# Substitutions in a nanobody against the strand face of a SnoaL-like domain protein

The target is a SnoaL-like domain-containing protein from Pararhodobacter, and the binder is a nanobody (VHH). All structures and binding effects in this document are inferred by computation; none is an experimental observation.

Target sequence: MPDTPTPELPPLIGTFVGAMHRGDVAAMLACLAPDIHLTRIDDGQVTAEARGLSAVAALIGHEMQAPTRRGWELREIRSAGETTLVEIAVVEHPGPGIERRSRGAVSFRLRPDGLIQRLVEEV

Starting nanobody sequence: DVQLVESGGGVVQPGGSLRLSCVASGYTLSNFLVGWYRQAPGKEREKVAHILFSGNTYYADSAKGRFTISRDESKNTVYLQMNSLRPEDTAAYYCRASDLLEPKTYWGQGTLVTVSS

In silico complex, binder last:
Amino acid sequence: MPDTPTPELPPLIGTFVGAMHRGDVAAMLACLAPDIHLTRIDDGQVTAEARGLSAVAALIGHEMQAPTRRGWELREIRSAGETTLVEIAVVEHPGPGIERRSRGAVSFRLRPDGLIQRLVEEV
Amino acid sequence: DVQLVESGGGVVQPGGSLRLSCVASGYTLSNFLVGWYRQAPGKEREKVAHILFSGNTYYADSAKGRFTISRDESKNTVYLQMNSLRPEDTAAYYCRASDLLEPKTYWGQGTLVTVSS
């Protein structure tokens, strides 16, 4: 039996990821704080950055219309204060029968009401 | 603030091996994404490998099967073991640590690797 509890995924993070996999932009945005700050880092370079719900909605909406959508397979979860760190496999389908995988992490800083206030994805 | 110091670079013949070290001071790397990047003259910097907070790893195609990234938490150090080196591996190698909690990114100043016959 474990001597310490296993960290659980905070509810709105789970909802956000589920909505992302369904392509449900409205449901994704409902998980975010009005002052959300989102950053994506790929290969050591910032590839996307948005502040506030309007800018994040534009970014997410554009991404959901792309020919391929990225998905996250959640691996390891760690709590550090108000932040949840999640190791992910990023899964993309850039063409028919082609799957591309990379590994990275996402941090989610939560407000006391559970809304996501800061999101950083790094692969 | 975090300071990263790379070491272990040098000149080797093709087929040789080198072990690069990235020692962190000022902060513990346990919650960081830590990676090795390289930049050859006249080329853009590229990722070689990274290691996640759980110990899970990722390798660029050019490194798979030849390079191994690892971490020694007791020494606050991340290593890159480079085997079967080729002239195209010649580059400055940089350590990067990403603190996803701040968030904030830190770079070392680099260590030079030259592979020539």

Residues are numbered sequentially along each chain, so antibody numbering schemes do not apply. The site poses a mixed chemical problem. Its strands present an apolar strip (L85, V86, A105, V106, V120) interrupted by acids (E76, E87, E122) and bases (R78, R103, R109), with D43 and G44 in a loop at the edge. A binder must cover the strip while satisfying the charges. In the starting model, CDR1 and CDR2 lie near R78 and E87, CDR3 runs from E122 to R109, and framework K47 pairs with D43. Each candidate below is compared with the baseline, the best design so far.

## 1. L52Y

L52, in CDR2, packs on the target's E87 and G104. The substitution brings in a larger, aromatic side chain with a hydroxyl group. For the L52Y variant, binding to the target probably deteriorates, and the baseline stays as it is. Y52 adds packing on R103 and a hydrogen bond to its backbone, but binder residues Y37, K47 and H50 each lose a hydrogen bond to the target's backbone. The extra bulk may cost more around it than it gains.

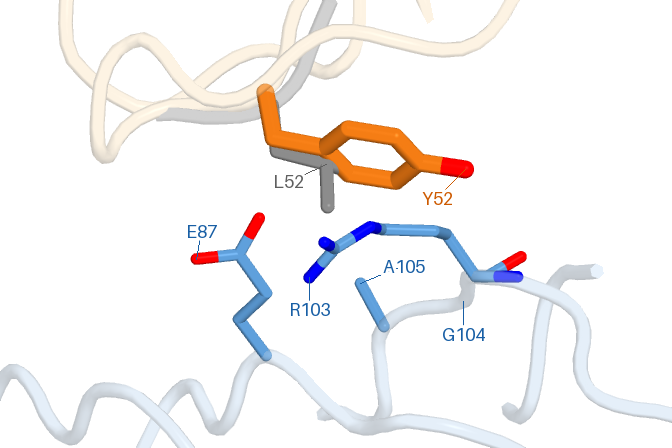
Close-up of L52Y, with the old side chain gray, the new one orange and target residues E87, R103, G104 and A105 blue. Throughout, dashed lines are the polar contacts of just the one model drawn; the discussion ignores those that don't recur across predictions.

## 2. E102T

E102, in CDR3, makes a hydrogen bond from its backbone to the target's R109. The substitution replaces an acid with a small, neutral side chain. Binding after E102T is predicted to be about the same, and E102 is kept in the baseline. T102 is left with only marginal contact with R109, so the original hydrogen bond probably contributes little.

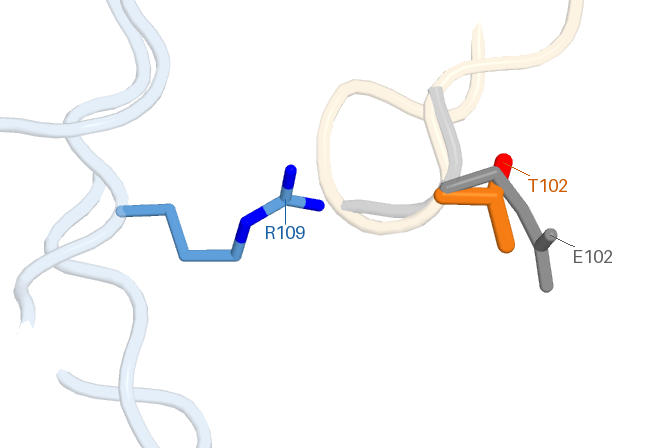
Close-up of E102T beside target residue R109.

## 3. L101E

L101, also in CDR3, packs on the target's A80, T83 and L85, and its backbone hydrogen-bonds to R109. In the presence of L101E, predicted binding to the target appears diminished; the baseline is unchanged. E101 retains only the T83 contact, although F53 gains packing on E76. A negatively charged side chain is probably a poor replacement for leucine beside apolar L85.

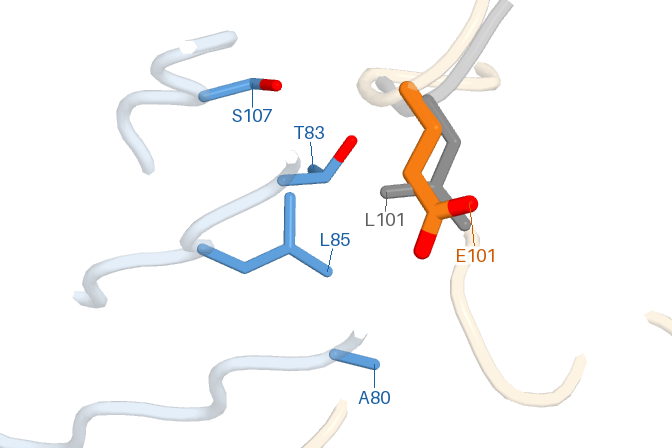
Close-up of L101E with target residues A80, T83, L85 and S107.

## 4. R96H with S98V

Two CDR3 residues change together. R96 packs on the target's G44 and forms a salt bridge with E122; S98 hydrogen-bonds to the same glutamate. Status of R96H with S98V: predicted affinity diminished versus the running best, which is retained. H96 keeps G44 but loses the salt bridge, while V98 merely packs on E122. The pair probably leaves that acid's charge poorly answered, though the two effects cannot be separated.

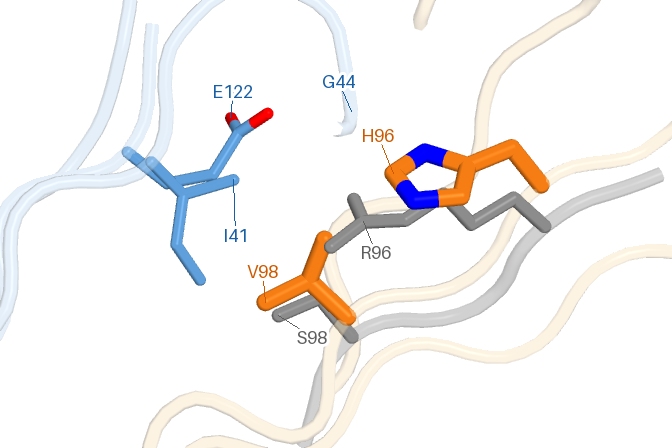
Close-up of R96H and S98V with target residues I41, G44 and E122.

## 5. N56S with L101R

N56, in CDR2, hydrogen-bonds to the target's E87. L101 has the contacts described above, with A80, T83, L85 and R109. For the N56S and L101R variant, binding to the target probably improves, and both substitutions enter the baseline. S56 hydrogen-bonds to R103 instead of E87. R101 keeps T83, L85 and the backbone hydrogen bond to R109, while neighboring L100 gains packing on V106 and E122. Arginine's long, partly apolar side chain may explain how it stays against L85, but the model shows no acidic partner for its charge, and neither substitution can claim the gain alone.

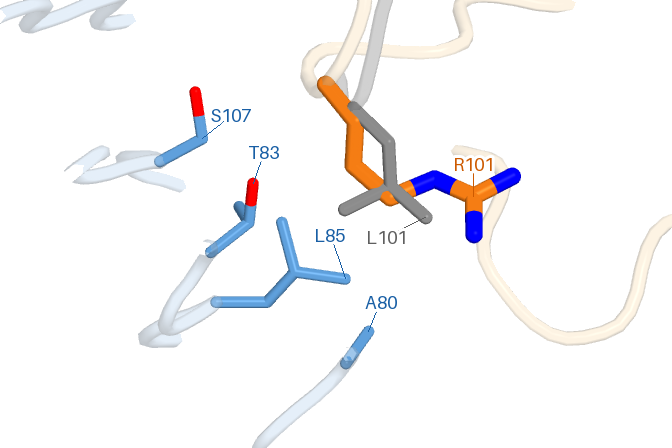
Close-up of L101R with target residues A80, T83, L85 and S107.

## 6. L52I with S54D

In the current baseline, L52 packs on the target's E87, R103 and G104. S54 packs on E76 and hydrogen-bonds to E87 through both backbone and side chain. Binding after L52I with S54D is predicted to be far weaker, so the baseline stands. The model does not place either new residue with confidence, so no contacts can be read. Placing an aspartate near two target glutamates probably creates charge repulsion; the share due to isoleucine is unknown.

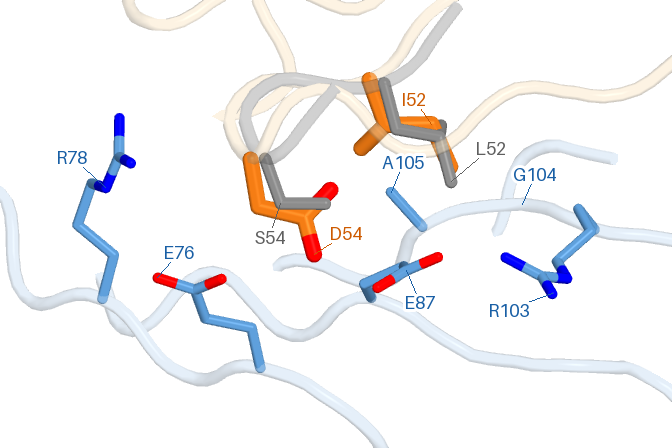
Close-up of L52I and S54D with target residues E76, R78, E87, R103, G104 and A105.

## 7. L33I

L33, in CDR1, packs on the target's E122. The substitution keeps the side chain apolar and the same size, but changes its branching. In the presence of L33I, predicted binding to the target appears enhanced, and I33 joins the baseline. It still packs on E122 and now also reaches A105, so the likely benefit is a little more apolar contact without added bulk.

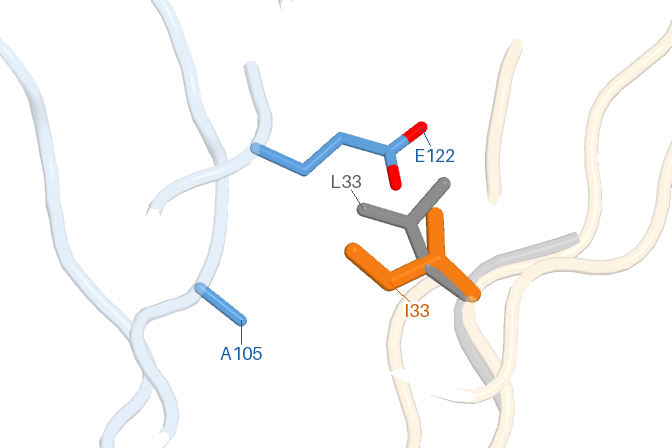
Close-up of L33I with target residues A105 and E122.

## 8. L52Y with F53Y

L52 still packs on the target's E87, R103 and G104. F53 packs on R78, L85 and E87, with backbone hydrogen bonds to R78 and E87. Status of L52Y with F53Y: predicted affinity diminished versus the running best, and neither is adopted. Y52 gains A105 and a hydrogen bond to the backbone of R103, but Y53 loses its packing on E87 and its backbone bond to R78. In CDR1, S30, N31 and I33 each lose a contact. Added bulk at 52 is again a plausible cause, while the effect of F53Y remains unresolved.

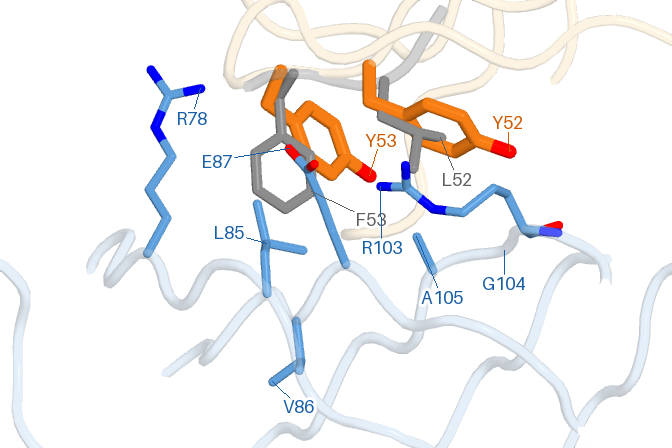
Close-up of L52Y and F53Y with target residues R78, L85, V86, E87, R103, G104 and A105.

## 9. L100D

L100, in CDR3, packs on the target's A105, V106 and E122, and its backbone hydrogen-bonds to S107. For the L100D variant, binding to the target probably deteriorates greatly; L100 stays. D100 keeps only the backbone bond. F32 moves onto L85, A105 and V106, but N31 loses both its contacts. An acid is probably unsuited to an apolar patch that also borders E122.

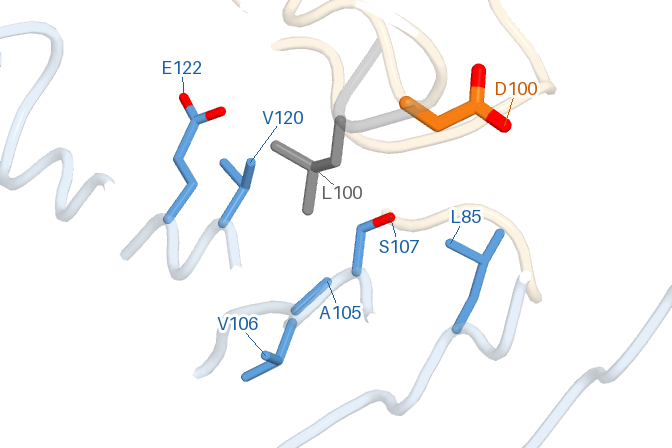
Close-up of L100D with target residues L85, A105, V106, S107, V120 and E122.

## 10. S54K with P103R

S54 packs on the target's E76 and hydrogen-bonds to E87; P103, in CDR3, packs on V120. Binding after S54K with P103R is predicted to be much weaker, and the baseline holds. K54 packs on both glutamates but brings its positive charge close to R78, a likely source of repulsion. R103 of the binder spreads over the target's T39, I41 and V120, while L100 loses its backbone bond to S107. The pair leaves the blame undivided.

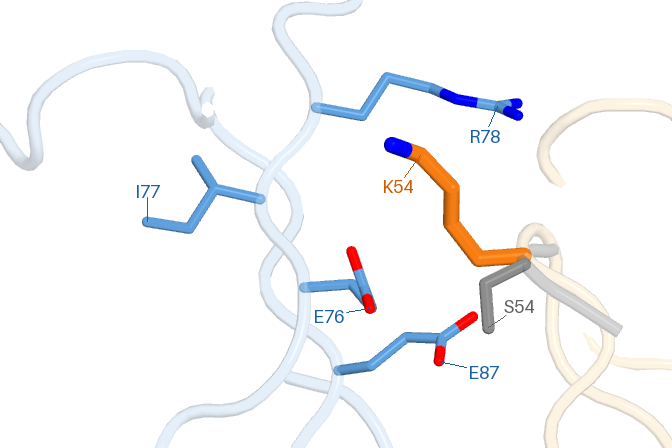
Close-up of S54K with target residues E76, I77, R78 and E87.

## 11. N31D with L52F

N31, in CDR1, hydrogen-bonds to the target's R78 and packs on L85. L52 packs on E87, R103 and G104. In the presence of N31D and L52F, predicted binding to the target appears diminished, so both original residues remain. D31 forms a salt bridge with R78 but loses L85, and F52 keeps all three of its contacts. Elsewhere, I33 loses E122 and K47 loses contacts at D43 and V123. The new charge pair evidently does not compensate within this combination.

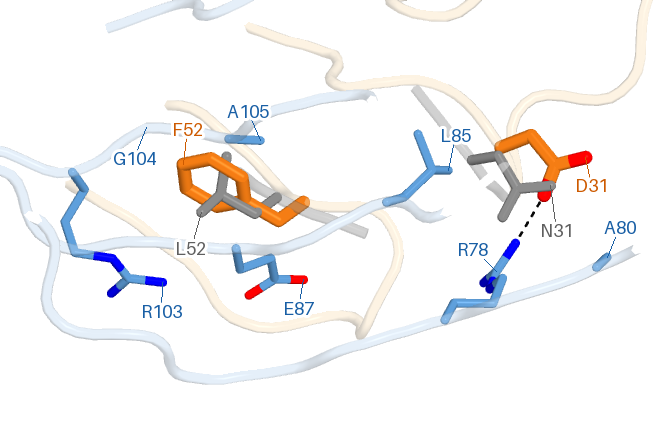
Close-up of N31D and L52F with target residues R78, A80, L85, E87, R103, G104 and A105.

## 12. E102T with T105L

E102 now has only marginal contact with the target's R109, and T105, near the end of CDR3, has no steady target contact. Status of E102T with T105L: predicted affinity diminished versus the running best, which is unchanged. L105 packs on I41, but K47 loses packing on D43 and R101 loses its backbone bond to R109. One new apolar contact probably does not repay those losses.

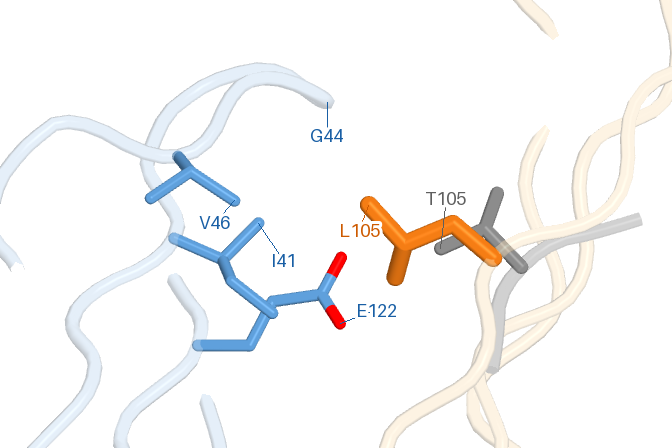
Close-up of T105L with target residues I41, G44, V46 and E122.

## 13. S30I with L52K

S30, in CDR1, hydrogen-bonds to the target's R78 through its backbone, and L52 packs on E87, R103 and G104. For the S30I and L52K variant, binding to the target probably deteriorates severely; neither substitution is kept. Neither new residue has a reliable modelled position. A lysine near R103 may meet like charge, but the contribution of S30I cannot be isolated.

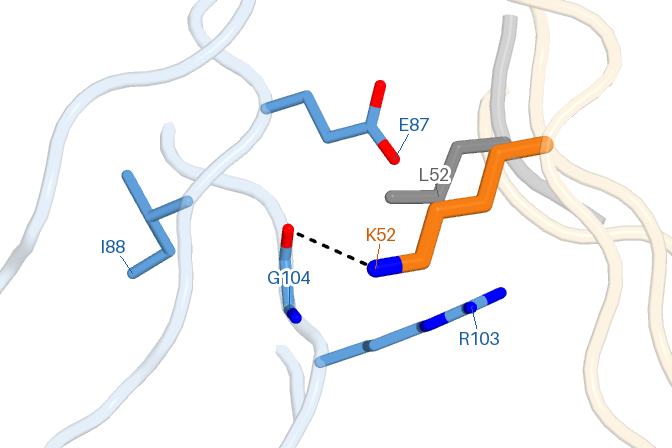
Close-up of L52K with target residues E87, I88, R103 and G104.

## 14. T105L

Here T105L is tried alone, at a position without steady target contact. Binding after T105L is predicted to be weaker, and T105 stays. L105 again packs on the target's I41, and W107 gains G44, yet K47 again loses packing on D43 and R101 its bond to R109. The leucine is therefore enough to lower the prediction without E102T, perhaps through those lost contacts.

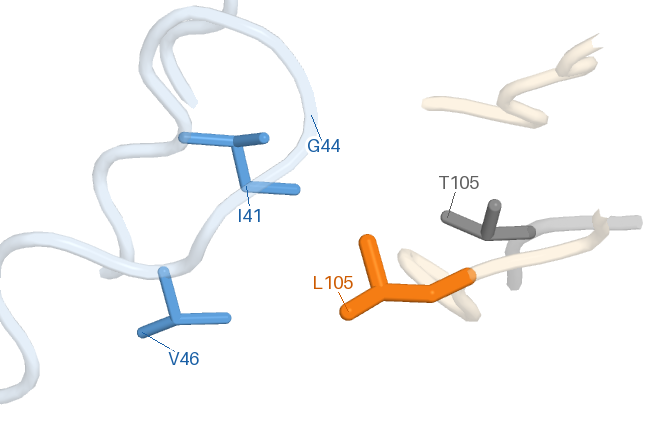
Close-up of T105L with target residues I41, G44 and V46.

## 15. N31W with L100M

N31 hydrogen-bonds to the target's R78 and packs on L85; L100 covers A105, V106 and E122. In the presence of N31W and L100M, predicted binding to the target appears diminished, and the baseline persists. W31 packs on R78, A80 and L85 but loses the hydrogen bond. M100 keeps L100's contacts and adds L85, S107 and V120. More contact does not mean a better prediction here, and the contacts do not clearly explain why.

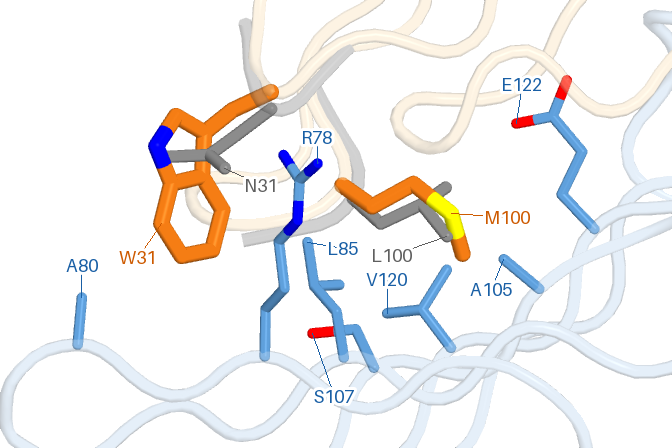
Close-up of N31W and L100M with target residues R78, A80, L85, A105, S107, V120 and E122.

## 16. R96K with R101Y

R96 packs on the target's G44 and pairs with E122. R101 packs on T83 and L85, with a backbone bond to R109. Status of R96K with R101Y: predicted affinity greatly diminished versus the running best, which is kept. K96 preserves the salt bridge but not the G44 contact; Y101 keeps its packing but loses the backbone bond. L100 also leaves V106 and E122, and K47 loses its salt bridge with D43. Preserving charge at 96 is not sufficient in this pair.

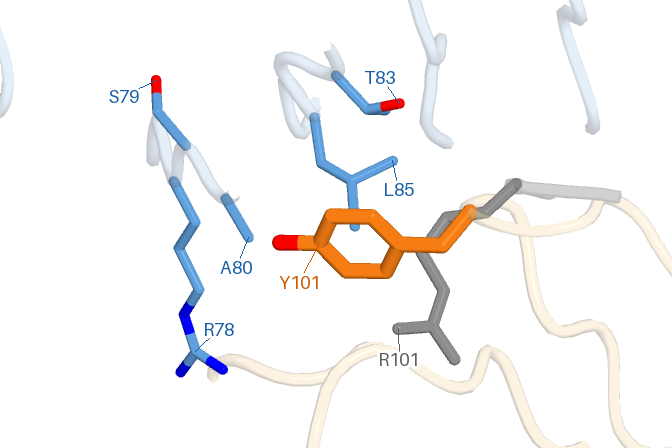
Close-up of R101Y with target residues R78, S79, A80, T83 and L85.

## 17. L52F with R101E

L52 packs on the target's E87, R103 and G104, while R101 holds T83, L85 and R109. For the L52F and R101E variant, binding to the target probably deteriorates sharply, and the baseline remains. F52 keeps its contacts, but E101 retains only T83. N31, I33 and Y37 also lose packing. Glutamate again appears to be a poor neighbor for L85, although the phenylalanine may contribute.

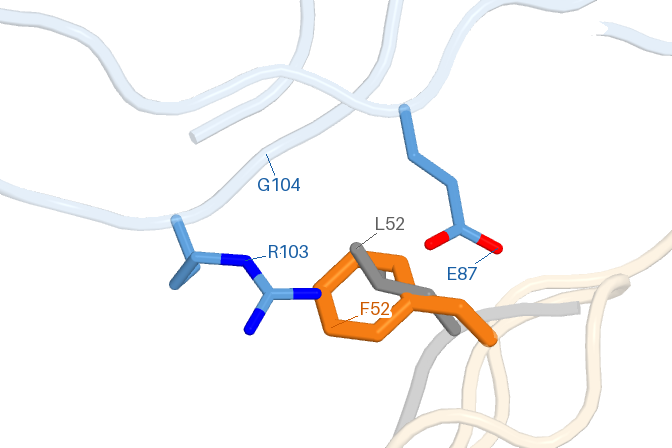
Close-up of L52F with target residues E87, R103 and G104.

## 18. N31D with R101E

N31 bonds to the target's R78 and packs on L85; R101 has the contacts just described. Binding after N31D with R101E is predicted to be weaker, and neither substitution is carried forward. D31 gains a salt bridge with R78, but E101 again keeps only T83. S30 loses its backbone bond to R78, K47 its salt bridge with D43, and L100 its packing on E122. The gained charge pair probably cannot offset this wider loss.

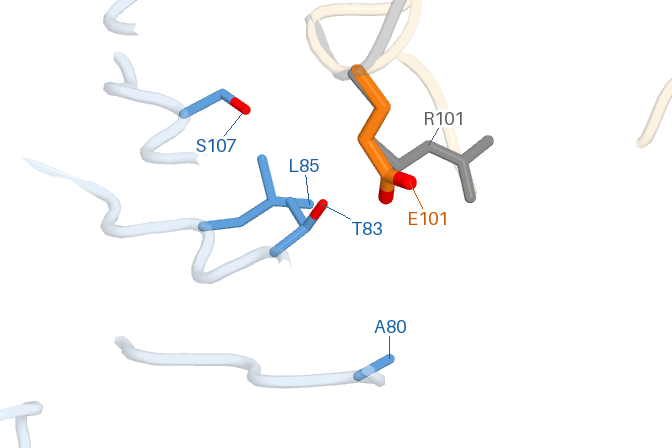
Close-up of R101E with target residues A80, T83, L85 and S107.

## The final design and what this target wants

The overall best is the baseline set by L33I. It carries L33I, N56S and L101R, and is predicted to bind better than the start.

Final nanobody sequence: DVQLVESGGGVVQPGGSLRLSCVASGYTLSNFIVGWYRQAPGKEREKVAHILFSGSTYYADSAKGRFTISRDESKNTVYLQMNSLRPEDTAAYYCRASDLREPKTYWGQGTLVTVSS

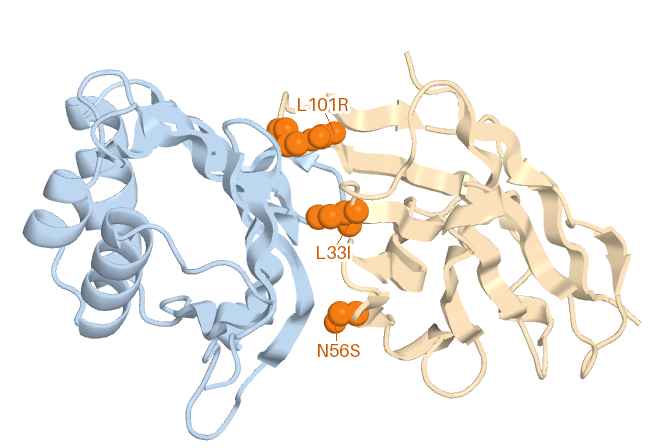
The whole final complex, with the target pale blue, the binder pale orange and side chains that differ from the start shown as orange spheres.

The predictions favor a compact apolar core with charges placed at its edges. At 33, isoleucine does better than leucine against A105 and E122. At 100, an apolar side chain is needed; aspartate fails badly, and methionine is tested only alongside N31W. At 52, leucine outlasts every alternative tried, though only tyrosine is tested alone.

Around that core, R96 suits E122 and G44, and S98 adds a hydrogen bond to E122, but their replacements are never separated. At 54, small, neutral serine suits a site between E76, E87 and R78; both charged replacements fare far worse, each in a pair. N31 is best left as asparagine, since aspartate and tryptophan appear only in losing combinations.

At 101, arginine is favored in the company of N56S, whereas glutamate lowers the prediction alone and in both pairs. Position 102 tolerates threonine in the starting design, and T105 is better left alone. The main things to avoid are acids beside L85 or E122, extra bulk at 52, and judging a substitution by its new contacts without counting those its neighbors lose.